The starting design was a helical minibinder of 87 residues, modelled against a Nudix hydrolase domain-containing protein. Its third and fourth helices lay across a largely hydrophobic face of the target, built from strands and their neighboring loops. All structures and binding outcomes here were computed rather than measured, and they may be mistaken.

Target sequence: METNDLRMVEENFQFDIRASGILWNEETDAILLSMENDEQGIQVLPGGAVKRFETSQQAVVREMLEETGYETEIVRLLALIESTFSIEENTDKTYQQINFVYLLKRVAHSDRHKIVASEEKVRPVWKHRKDVKNVKPTILNEIIAEFPTSVRFEVSFD

Starting binder sequence: SLEEHEREARELLEEAIRRGMTPDEVREFLREAGFAEEVINIIVAAYRFMRNAKSEGFFEGAREILYNLLIMGAFARDQRRERARRQ

Modelled complex:
């Protein structure tokens, strides 16, 4: 049960924050992506909801370890993406989310940890940055290609 | 350090609440602290949510989110300053 997520909840509104990571291998110029939907080929950044009593920096490091098995450290913040959306199960409820997108690198000399079986279906795949084309939300494709030197502040209605 | 950003974020948030700052006052307060305008816009929006909270649970959630945003904002500010110093 994910009872410790940091969020504001009302009857028809939920606001939370998410931390996502771009784990970059400088030598190969590749990043690590998760497969969200094999049938549609949609990819996403590894990440998850920020929990109560942790920062987004701590959250992204935790999520990367859990989802990919890599120990990582923060290089810098690349983007903040504000998303507003509804889901089909309850079109009266609005979700708003701030997604912190961090550039990460592996902790030097660390071994990859084994990821749990439930994470194998969202198996992370290394992809060269120039080949990245189908990441959601769509603005991430541009951010990944550019690796902006100043933080990008974006709005997404995907 | 994260601990320094946590302390700064707490101090900024407590000051805004204690003084009952308007959103415009918060904006100027954060601008003087060196936060980027886009970060300020997000923080001020969350501050308005907190001020309009209809329940204690919503207020507490908004307060924690503001704290997290302030920590991130201070980190981004220092990231920008660090990179400028290396030029």
């Amino acid at each position: 049960m994910e009872t410790n997520d940091l969020r504001m909840v009302e009857e028809n509104f939920q606001f939370d924050i998410r931390a996502s990571g771009i784990l970059w291998n400088e030598e190969t110029d590749a990043i690590l992506l998760s497969m969200e939907n094999d049938e549609q080929g949609i990819q996403v950044l590894p990440g998850g909801a920020v929990k109560r009593f942790e920062t987004s920096q701590q959250a992204v490091v935790r999520e990367m370890l859990e989802e990919t098995g890599y120990e990582t450290e923060i290089v810098r913040l690349l983007a903040l993406i504000e998303s507003t959306f509804s889901i089909e199960e309850n079109t009266d409820k609005t979700y708003q989310q701030i997604n912190f997108v961090y550039l990460l690198k592996r902790v030097a000399h660390s071994d990859r940890h084994k990821i749990v079986a439930s994470e194998e279906k969202v198996r992370p795949v290394w992809k060269h940055r120039k080949d990245v084309k189908n990441v959601k939300p769509t603005i991430l494709n541009e951010i990944i290609a550019e690796f902006p030197t100043s933080v990008r502040f974006e709005v997404s209605f995907d | 350090s994260l601990e320094e950003h946590e302390r700064e974020a707490r101090e900024l948030l407590e000051e805004a609440i204690r003084r009952g700052m308007t959103p415009d006052e918060v904006r100027e307060f954060l601008r003087e602290a060196g936060f980027a305008e886009e970060v300020i816009n997000i923080i001020v929006a969350a501050y308005r949510f907190m001020r309009n909270a209809k329940s204690e649970g919503f207020f507490e959630g908004a307060r924690e989110i503001l704290y997290n945003l302030l920590i991130m904002g201070a980190f981004a500010r220092d990231q920008r300053r660090e990179r400028a110093r290396r030029q």

The binder's fourth helix supplied most of the contacts, running from target Met8 and Phe13, past Phe100, to Arg76 and Leu77. The third helix lay alongside it, reaching target Phe153 at one end and Met8 at the other. Each round made one or two replacements in the parent sequence, meaning the best binder up to that point.

Round 1 changed Ala45 to Arg in the third helix, where the alanine had no steady contact with the target. The variant was a far better predicted binder and became the parent sequence. Arg45 formed a salt bridge with target Glu82. Elsewhere, binder Phe49 reached target Phe15, and binder Glu64 gained a hydrogen bond to the backbone of target Phe53. A long polar side chain probably helped by spanning a gap that alanine could not, although this comparison did not separate reach from charge.

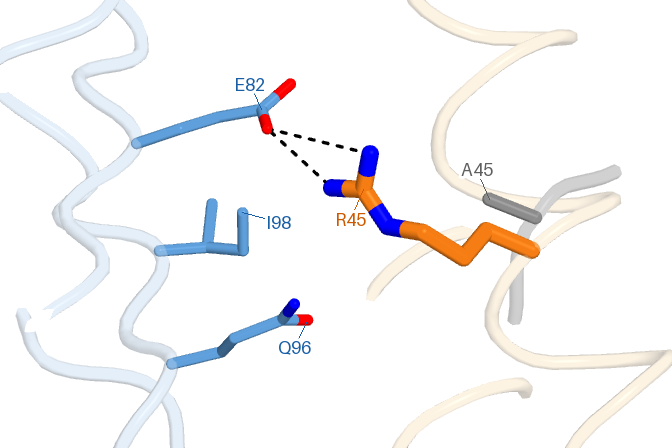
Ala45 to Arg is shown with the old side chain in gray, the new one in orange, and target Glu82, Gln96 and Ile98 in blue. In every panel, a dashed line is a polar contact in that particular model; a bond that most other predictions lack is treated as absent in the text.

In round 2, the replacement was Glu38 to Met, at a third-helix position resting against target Phe153. Predicted binding was greatly reduced. Methionine still touched that ring, but contacts between the binder's first helix and target Thr55 and Gln58 disappeared, as did one between binder Phe75 and target Tyr102. Methionine usually suits an aromatic neighbor, so the local contacts did not explain the loss.

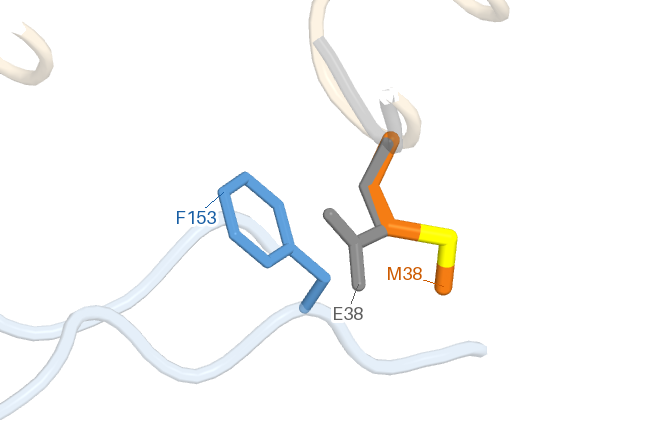
Glu38 to Met is shown beside target Phe153.

Round 3 took Ala62 to Leu in the fourth helix, where the alanine's methyl group lay against target Met8. The change was computed to be highly unfavorable. Leucine also met Met8, but binder Phe49 lost target Met8 and Phe15, and binder Phe58 lost target Val9. The larger side chain likely crowded a close fit and displaced its aromatic neighbors.

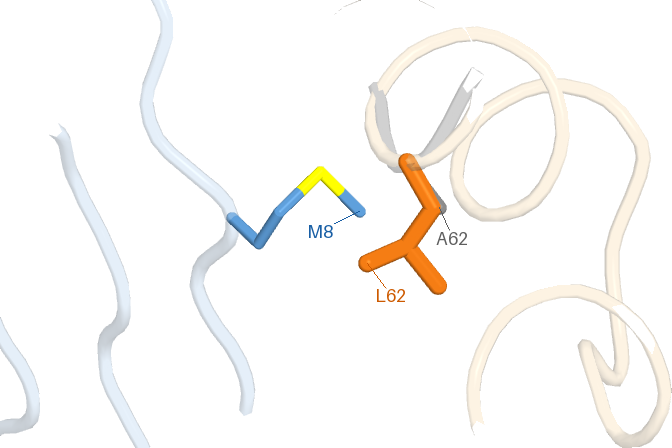
Ala62 to Leu is shown with target Met8.

Round 4 changed Gln79 to Ser, farther along the fourth helix. The glutamine had leaned on target Arg76 and Leu77 and hydrogen bonded to the Leu77 backbone. By the model, this variant was much less likely to bind. Serine kept no steady contact with the target, which suggested that a polar group was of little use here without the length to reach the strand.

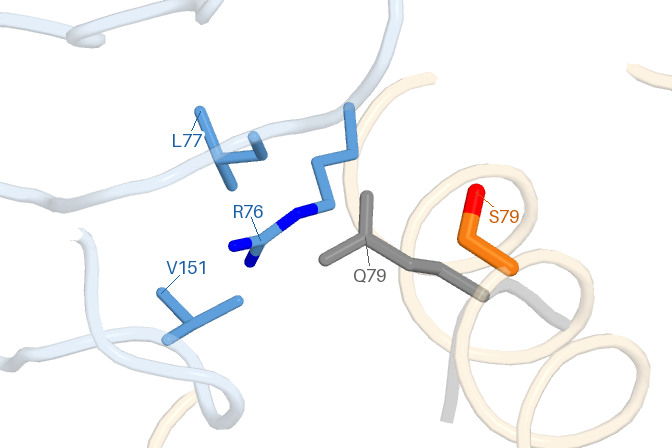
Gln79 to Ser appears with target Arg76, Leu77 and Val151.

Round 5 combined Ala46 to Val with Phe75 to Met. The alanine, in the third helix, had no consistent partner, while the phenylalanine, in the fourth, touched target Ile74, Arg76, Leu77 and Tyr102. Predicted binding was improved, and both replacements entered the parent sequence. Val46 settled against target Met8 and Phe15, while Met75 retained only Tyr102. Valine may have filled a hydrophobic gap, and flexible methionine may have fitted more easily than a ring, but neither was tested alone, so the credit belonged to the pair.

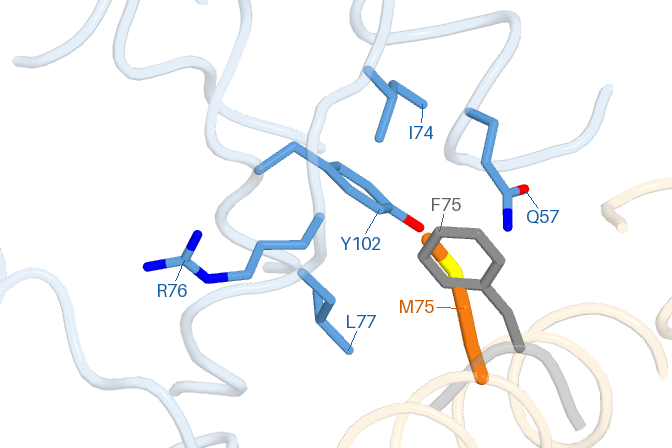
Phe75 to Met is shown among target Gln57, Ile74, Arg76, Leu77 and Tyr102.

In round 6, Met72 to Ala altered a fourth-helix residue that contacted target Leu77, Leu80 and Phe100. This replacement was predicted to strengthen binding and was carried forward. Alanine still touched Leu80 and Phe100 but gave up Leu77, and binder Asn68 lost its hydrogen bond to the backbone of target Glu54. The design thus improved while shedding contacts, perhaps because a small side chain let the helix sit more comfortably against the strands.

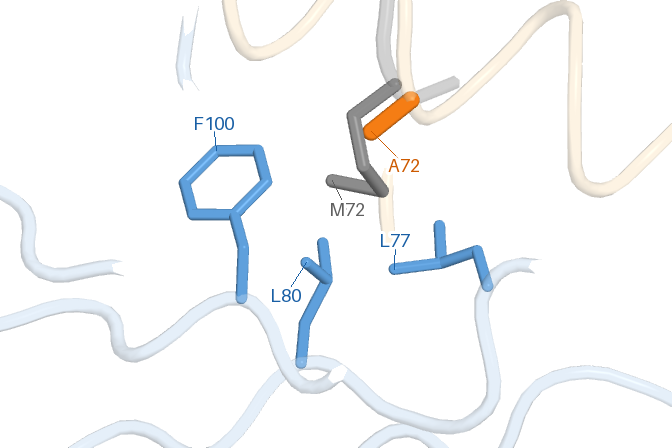
Met72 to Ala is shown facing target Leu77, Leu80 and Phe100.

Round 7 tried Ala72 to Phe at the same site, over target Leu80 and Phe100. The result was a poorer predicted binder, so alanine stayed. The ring reached target Leu77 as well, and the hydrogen bond to target Glu54 returned, but outlying contacts with target Gln57 and Phe153 were lost. Both methionine and phenylalanine had now fared worse than alanine, consistent with bulk at this central position disturbing how the whole binder sat.

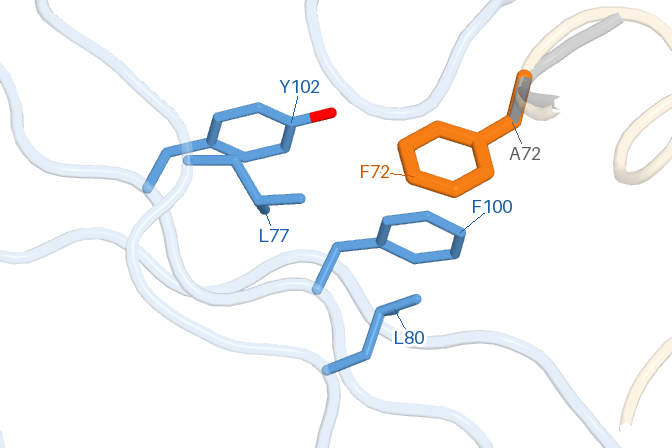
Ala72 to Phe is shown with target Leu77, Leu80, Phe100 and Tyr102, with the old binder laid onto the new pose.

Round 8 paired Arg45 to Asn with Asn68 to Met. Arg45 had held the salt bridge to target Glu82, and Asn68 had touched target Ile17, Thr55 and Phe100 while hydrogen bonding to the backbone of target Ser56. Together, the replacements were predicted to weaken binding severely. Asn45 made no lasting contact, and Met68 lay against target Leu6, Val50 and Thr55 without the hydrogen bond. Lost reach at position 45, the loss of a polar anchor at 68, or both could have been responsible.

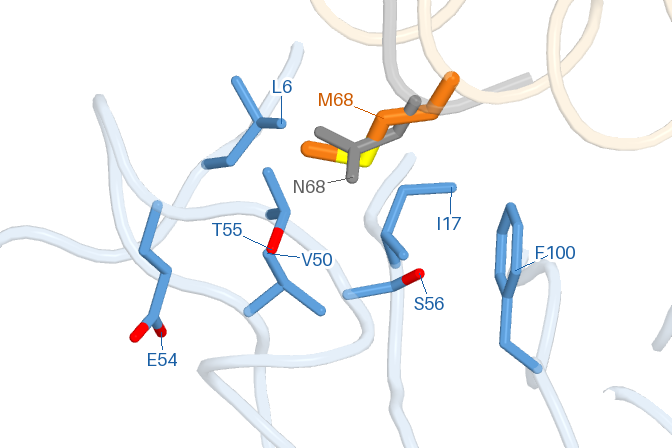
Asn68 to Met appears among target Leu6, Ile17, Val50, Thr55, Ser56 and Phe100.

Round 9 changed Arg45 to Glu, reversing the charge of the residue paired with target Glu82. Predicted binding was essentially unchanged, and the parent sequence kept arginine. Glu45 sat near the like charge of Glu82 but found a hydrogen bond to target Gln96. The salt bridge was therefore apparently dispensable. What arginine and glutamate shared, and alanine lacked, was a polar side chain long enough to find a partner on this patch.

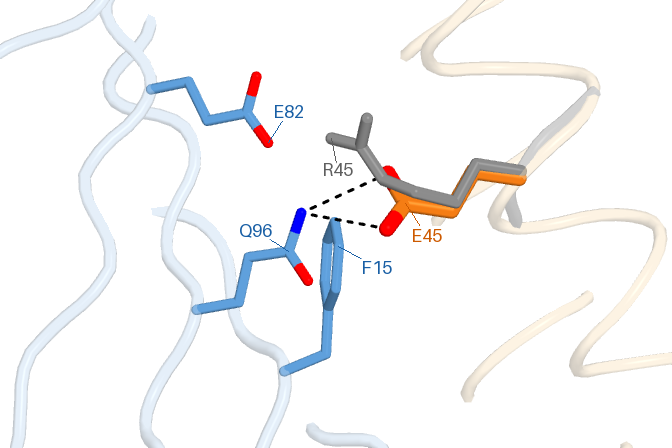
Arg45 to Glu is shown with target Phe15, Glu82 and Gln96.

Round 10 made two fourth-helix replacements, Phe58 to Met and Gly61 to Asp. The ring had covered target Met8, Val9, Glu10 and Phe13, while the glycine only grazed target Leu6, Arg7 and Met8. The pair was computed to be about neutral and was not retained. Met58 merely brushed Val9, whereas Asp61 contacted Leu6 and took over the salt bridge to target Arg52 from binder Glu64. A gain at one site may have offset a loss at the other.

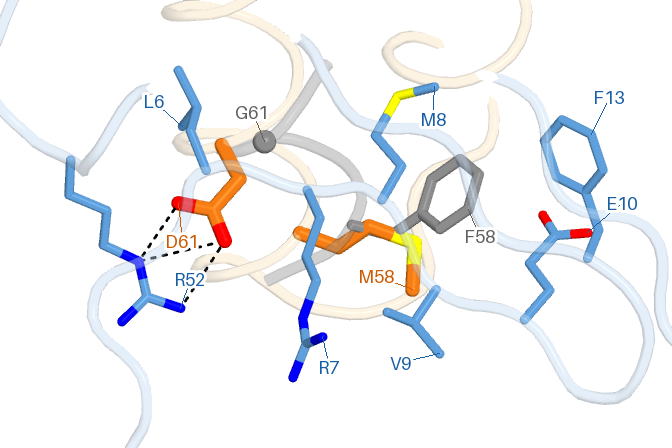
Phe58 to Met and Gly61 to Asp are shown with target Leu6 through Glu10, Phe13 and Arg52.

In round 11, Glu38 to Ile came with Leu69 to Trp. The old residues had rested on target Phe153 and Phe100, respectively. This variant was far less likely to bind, by the model. It could not be placed reliably on the target, so no new contacts could be assigned. Tryptophan may have been too large for the middle of the interface, but replacing Glu38 had already been costly on its own in round 2.

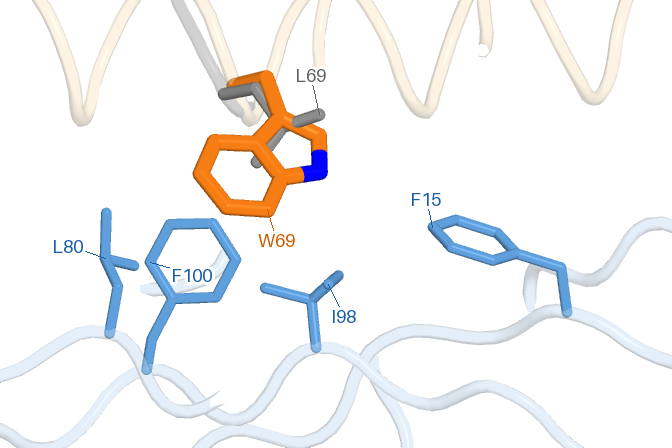
Leu69 to Trp is shown with target Phe15, Leu80, Ile98 and Phe100.

Round 12 took Gln79 to Tyr. In this parent sequence, the glutamine touched target Arg76 and hydrogen bonded to the backbone of target Leu77. The variant was a comparable predicted binder, and glutamine stayed. Tyrosine hydrogen bonded to Arg76 and lay against both it and target Thr149. Set beside the serine result, this suggested that reaching the target mattered more than any particular hydrogen bond.

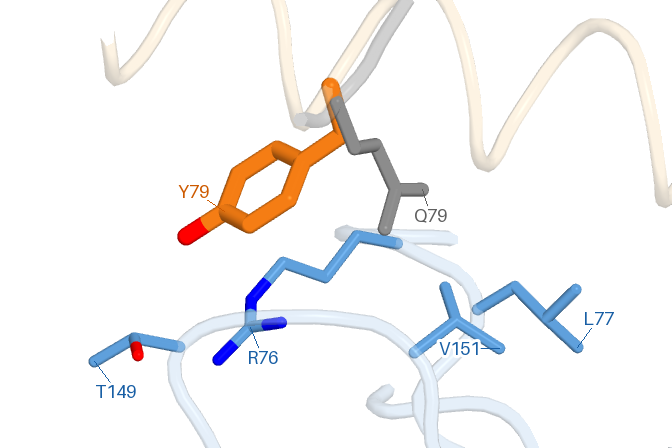
Gln79 to Tyr appears beside target Arg76, Leu77, Thr149 and Val151.

Round 13 changed Phe58 to Trp, enlarging the ring over target Met8, Val9, Glu10 and Phe13. Predicted binding stayed about level, leaving the parent sequence as it was. Tryptophan kept the same partners, while binder Phe49 gained target Phe15 and binder Val46 lost target Met8. This end of the interface seemed to have room for either ring.

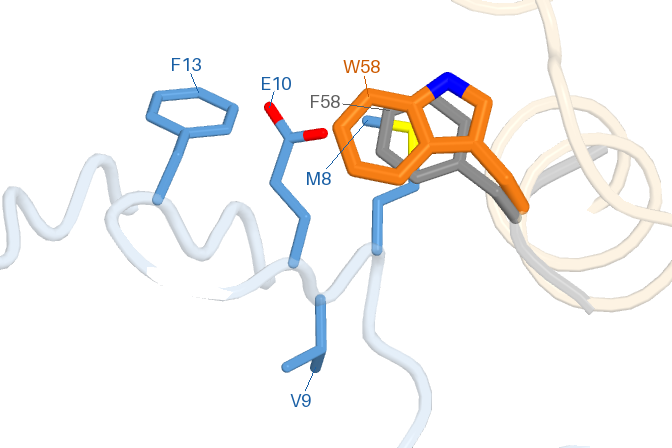
Phe58 to Trp is shown against target Met8, Val9, Glu10 and Phe13.

Round 14 joined Ile71 to Leu with Ala76 to Glu, both in the fourth helix. The isoleucine had only skimmed target Thr55 and Gln57, and the alanine had touched target Val151. By the model, the variant was about as likely to bind as its parent, and it was set aside. Leu71 rested on Thr55, and Glu76 reached target Phe153 as well as Val151. The added contact may have been offset by the cost of placing a charge beside hydrophobic residues.

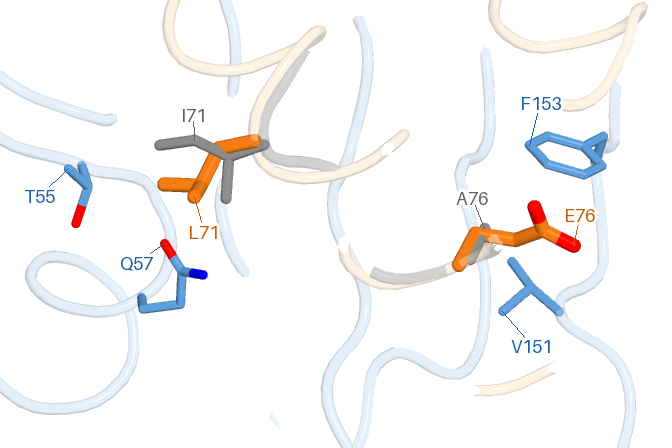
Ile71 to Leu and Ala76 to Glu are shown with target Thr55, Gln57, Val151 and Phe153.

In round 15, the replacement was Val39 to Ser, at another third-helix position against target Phe153. It was computed to be roughly neutral and was not adopted. Serine still met the ring, although binder Ala36 lost it and binder Ile42 lost target Ile98. Valine's hydrophobic bulk apparently contributed little at this edge.

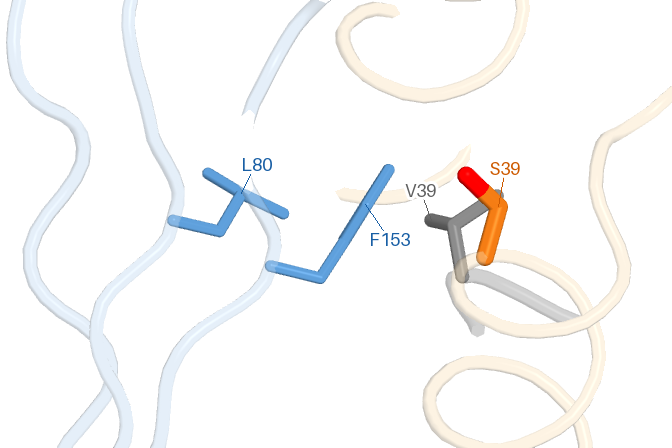
Val39 to Ser appears with target Leu80 and Phe153.

Round 16 combined Phe49 to Arg with Ile71 to Leu. The third-helix phenylalanine had lain on target Met8 and Phe13, and the isoleucine had made glancing contact with target Thr55 and Gln57. Predicted binding was little changed, and neither replacement was kept. Arg49 preserved both of the ring's contacts and Leu71 met Thr55, while contacts elsewhere with target Phe100 and Tyr102 lapsed. Arginine's long carbon chain and flat end group plausibly stood in for the ring.

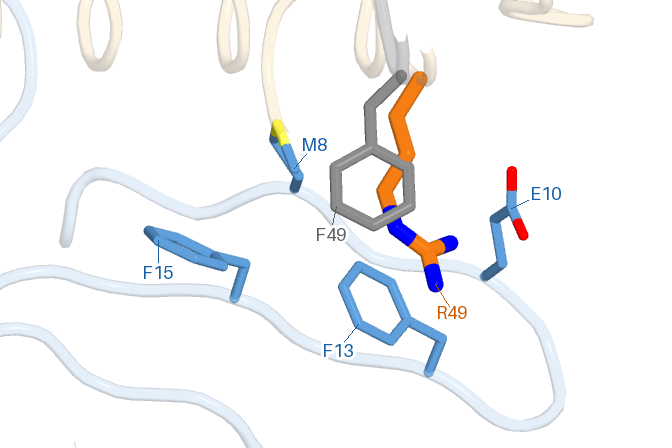
Phe49 to Arg is shown near target Met8, Glu10, Phe13 and Phe15.

Round 17 changed Val46 to Ile, adding one carbon to the side chain facing target Met8 and Phe15. The result was neither a clearly better nor a clearly poorer predicted binder, so valine remained. Isoleucine touched the same residues, suggesting that either branched side chain covered the patch adequately.

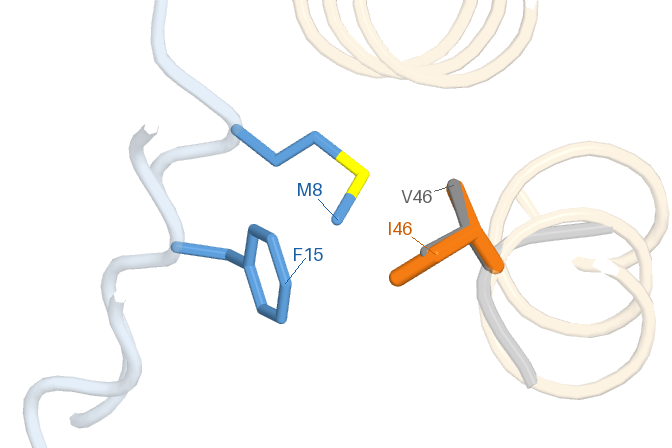
Val46 to Ile is shown with target Met8 and Phe15.

Round 18 paired Ile42 to Val with Ile65 to Glu. Ile42 had touched target Ile98, while Ile65, in the fourth helix, had nestled among target Leu6, Arg7, Met8, Phe15 and Ile17. Predicted binding was sharply reduced. Val42 kept its contact. Glu65 still touched Leu6 and Phe15 and hydrogen bonded to the Met8 backbone, but lost the rest of the packing. Burying a charge in this hydrophobic cluster was the likelier cause, although the two replacements were not separated.

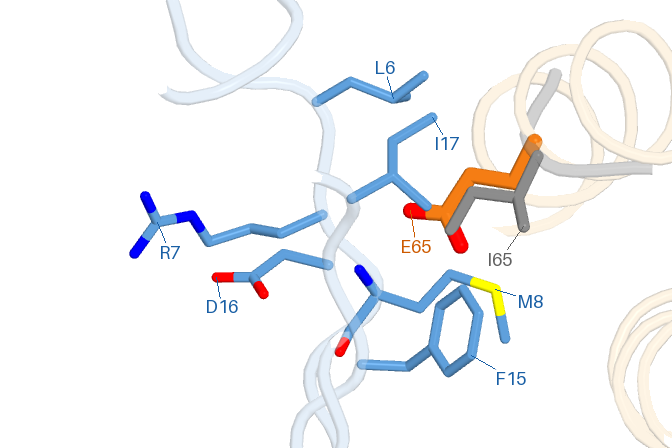
Ile65 to Glu is shown among target Leu6, Arg7, Met8, Phe15, Asp16 and Ile17.

The best design overall was the parent sequence established in round 6, a far better predicted binder than the start, with a confidently modelled interface. It carried Ala45 to Arg, Ala46 to Val, Met72 to Ala and Phe75 to Met.

Final binder sequence: SLEEHEREARELLEEAIRRGMTPDEVREFLREAGFAEEVINIIVRVYRFMRNAKSEGFFEGAREILYNLLIAGAMARDQRRERARRQ

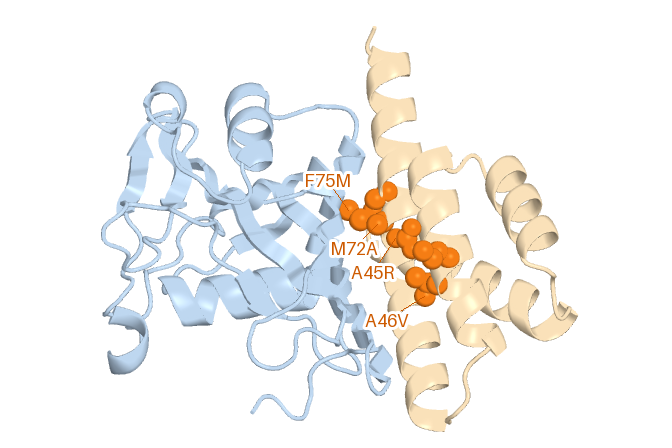
The whole final complex is shown with the target in pale blue, the binder in pale orange, and the side chains that differ from the start as orange spheres.

Taken together, the predictions favored two helices fitted closely to the target's hydrophobic strands. Alanine was preferred at binder positions 62 and 72, opposite target Met8 and the Leu80 and Phe100 patch, respectively. Long side chains with polar ends suited the wider gaps: Arg or Glu at binder position 45, near target Glu82 and Gln96, and Gln or Tyr at 79, near target Arg76. Val or Ile at binder position 46 was favored in combination with Met75. Binder positions 39, 49, 58, 61, 71 and 76 tolerated the alternatives tried, several only in pairs.

The predictions also favored keeping binder Glu38 and, on the weaker evidence of paired replacements, the hydrophobic Ile65 and Leu69 and the hydrogen-bonding Asn68. They argued against bulk at 62 or 72, short side chains at 45 or 79, and probably a charge at 65, where the binder met the target's hydrophobic cluster.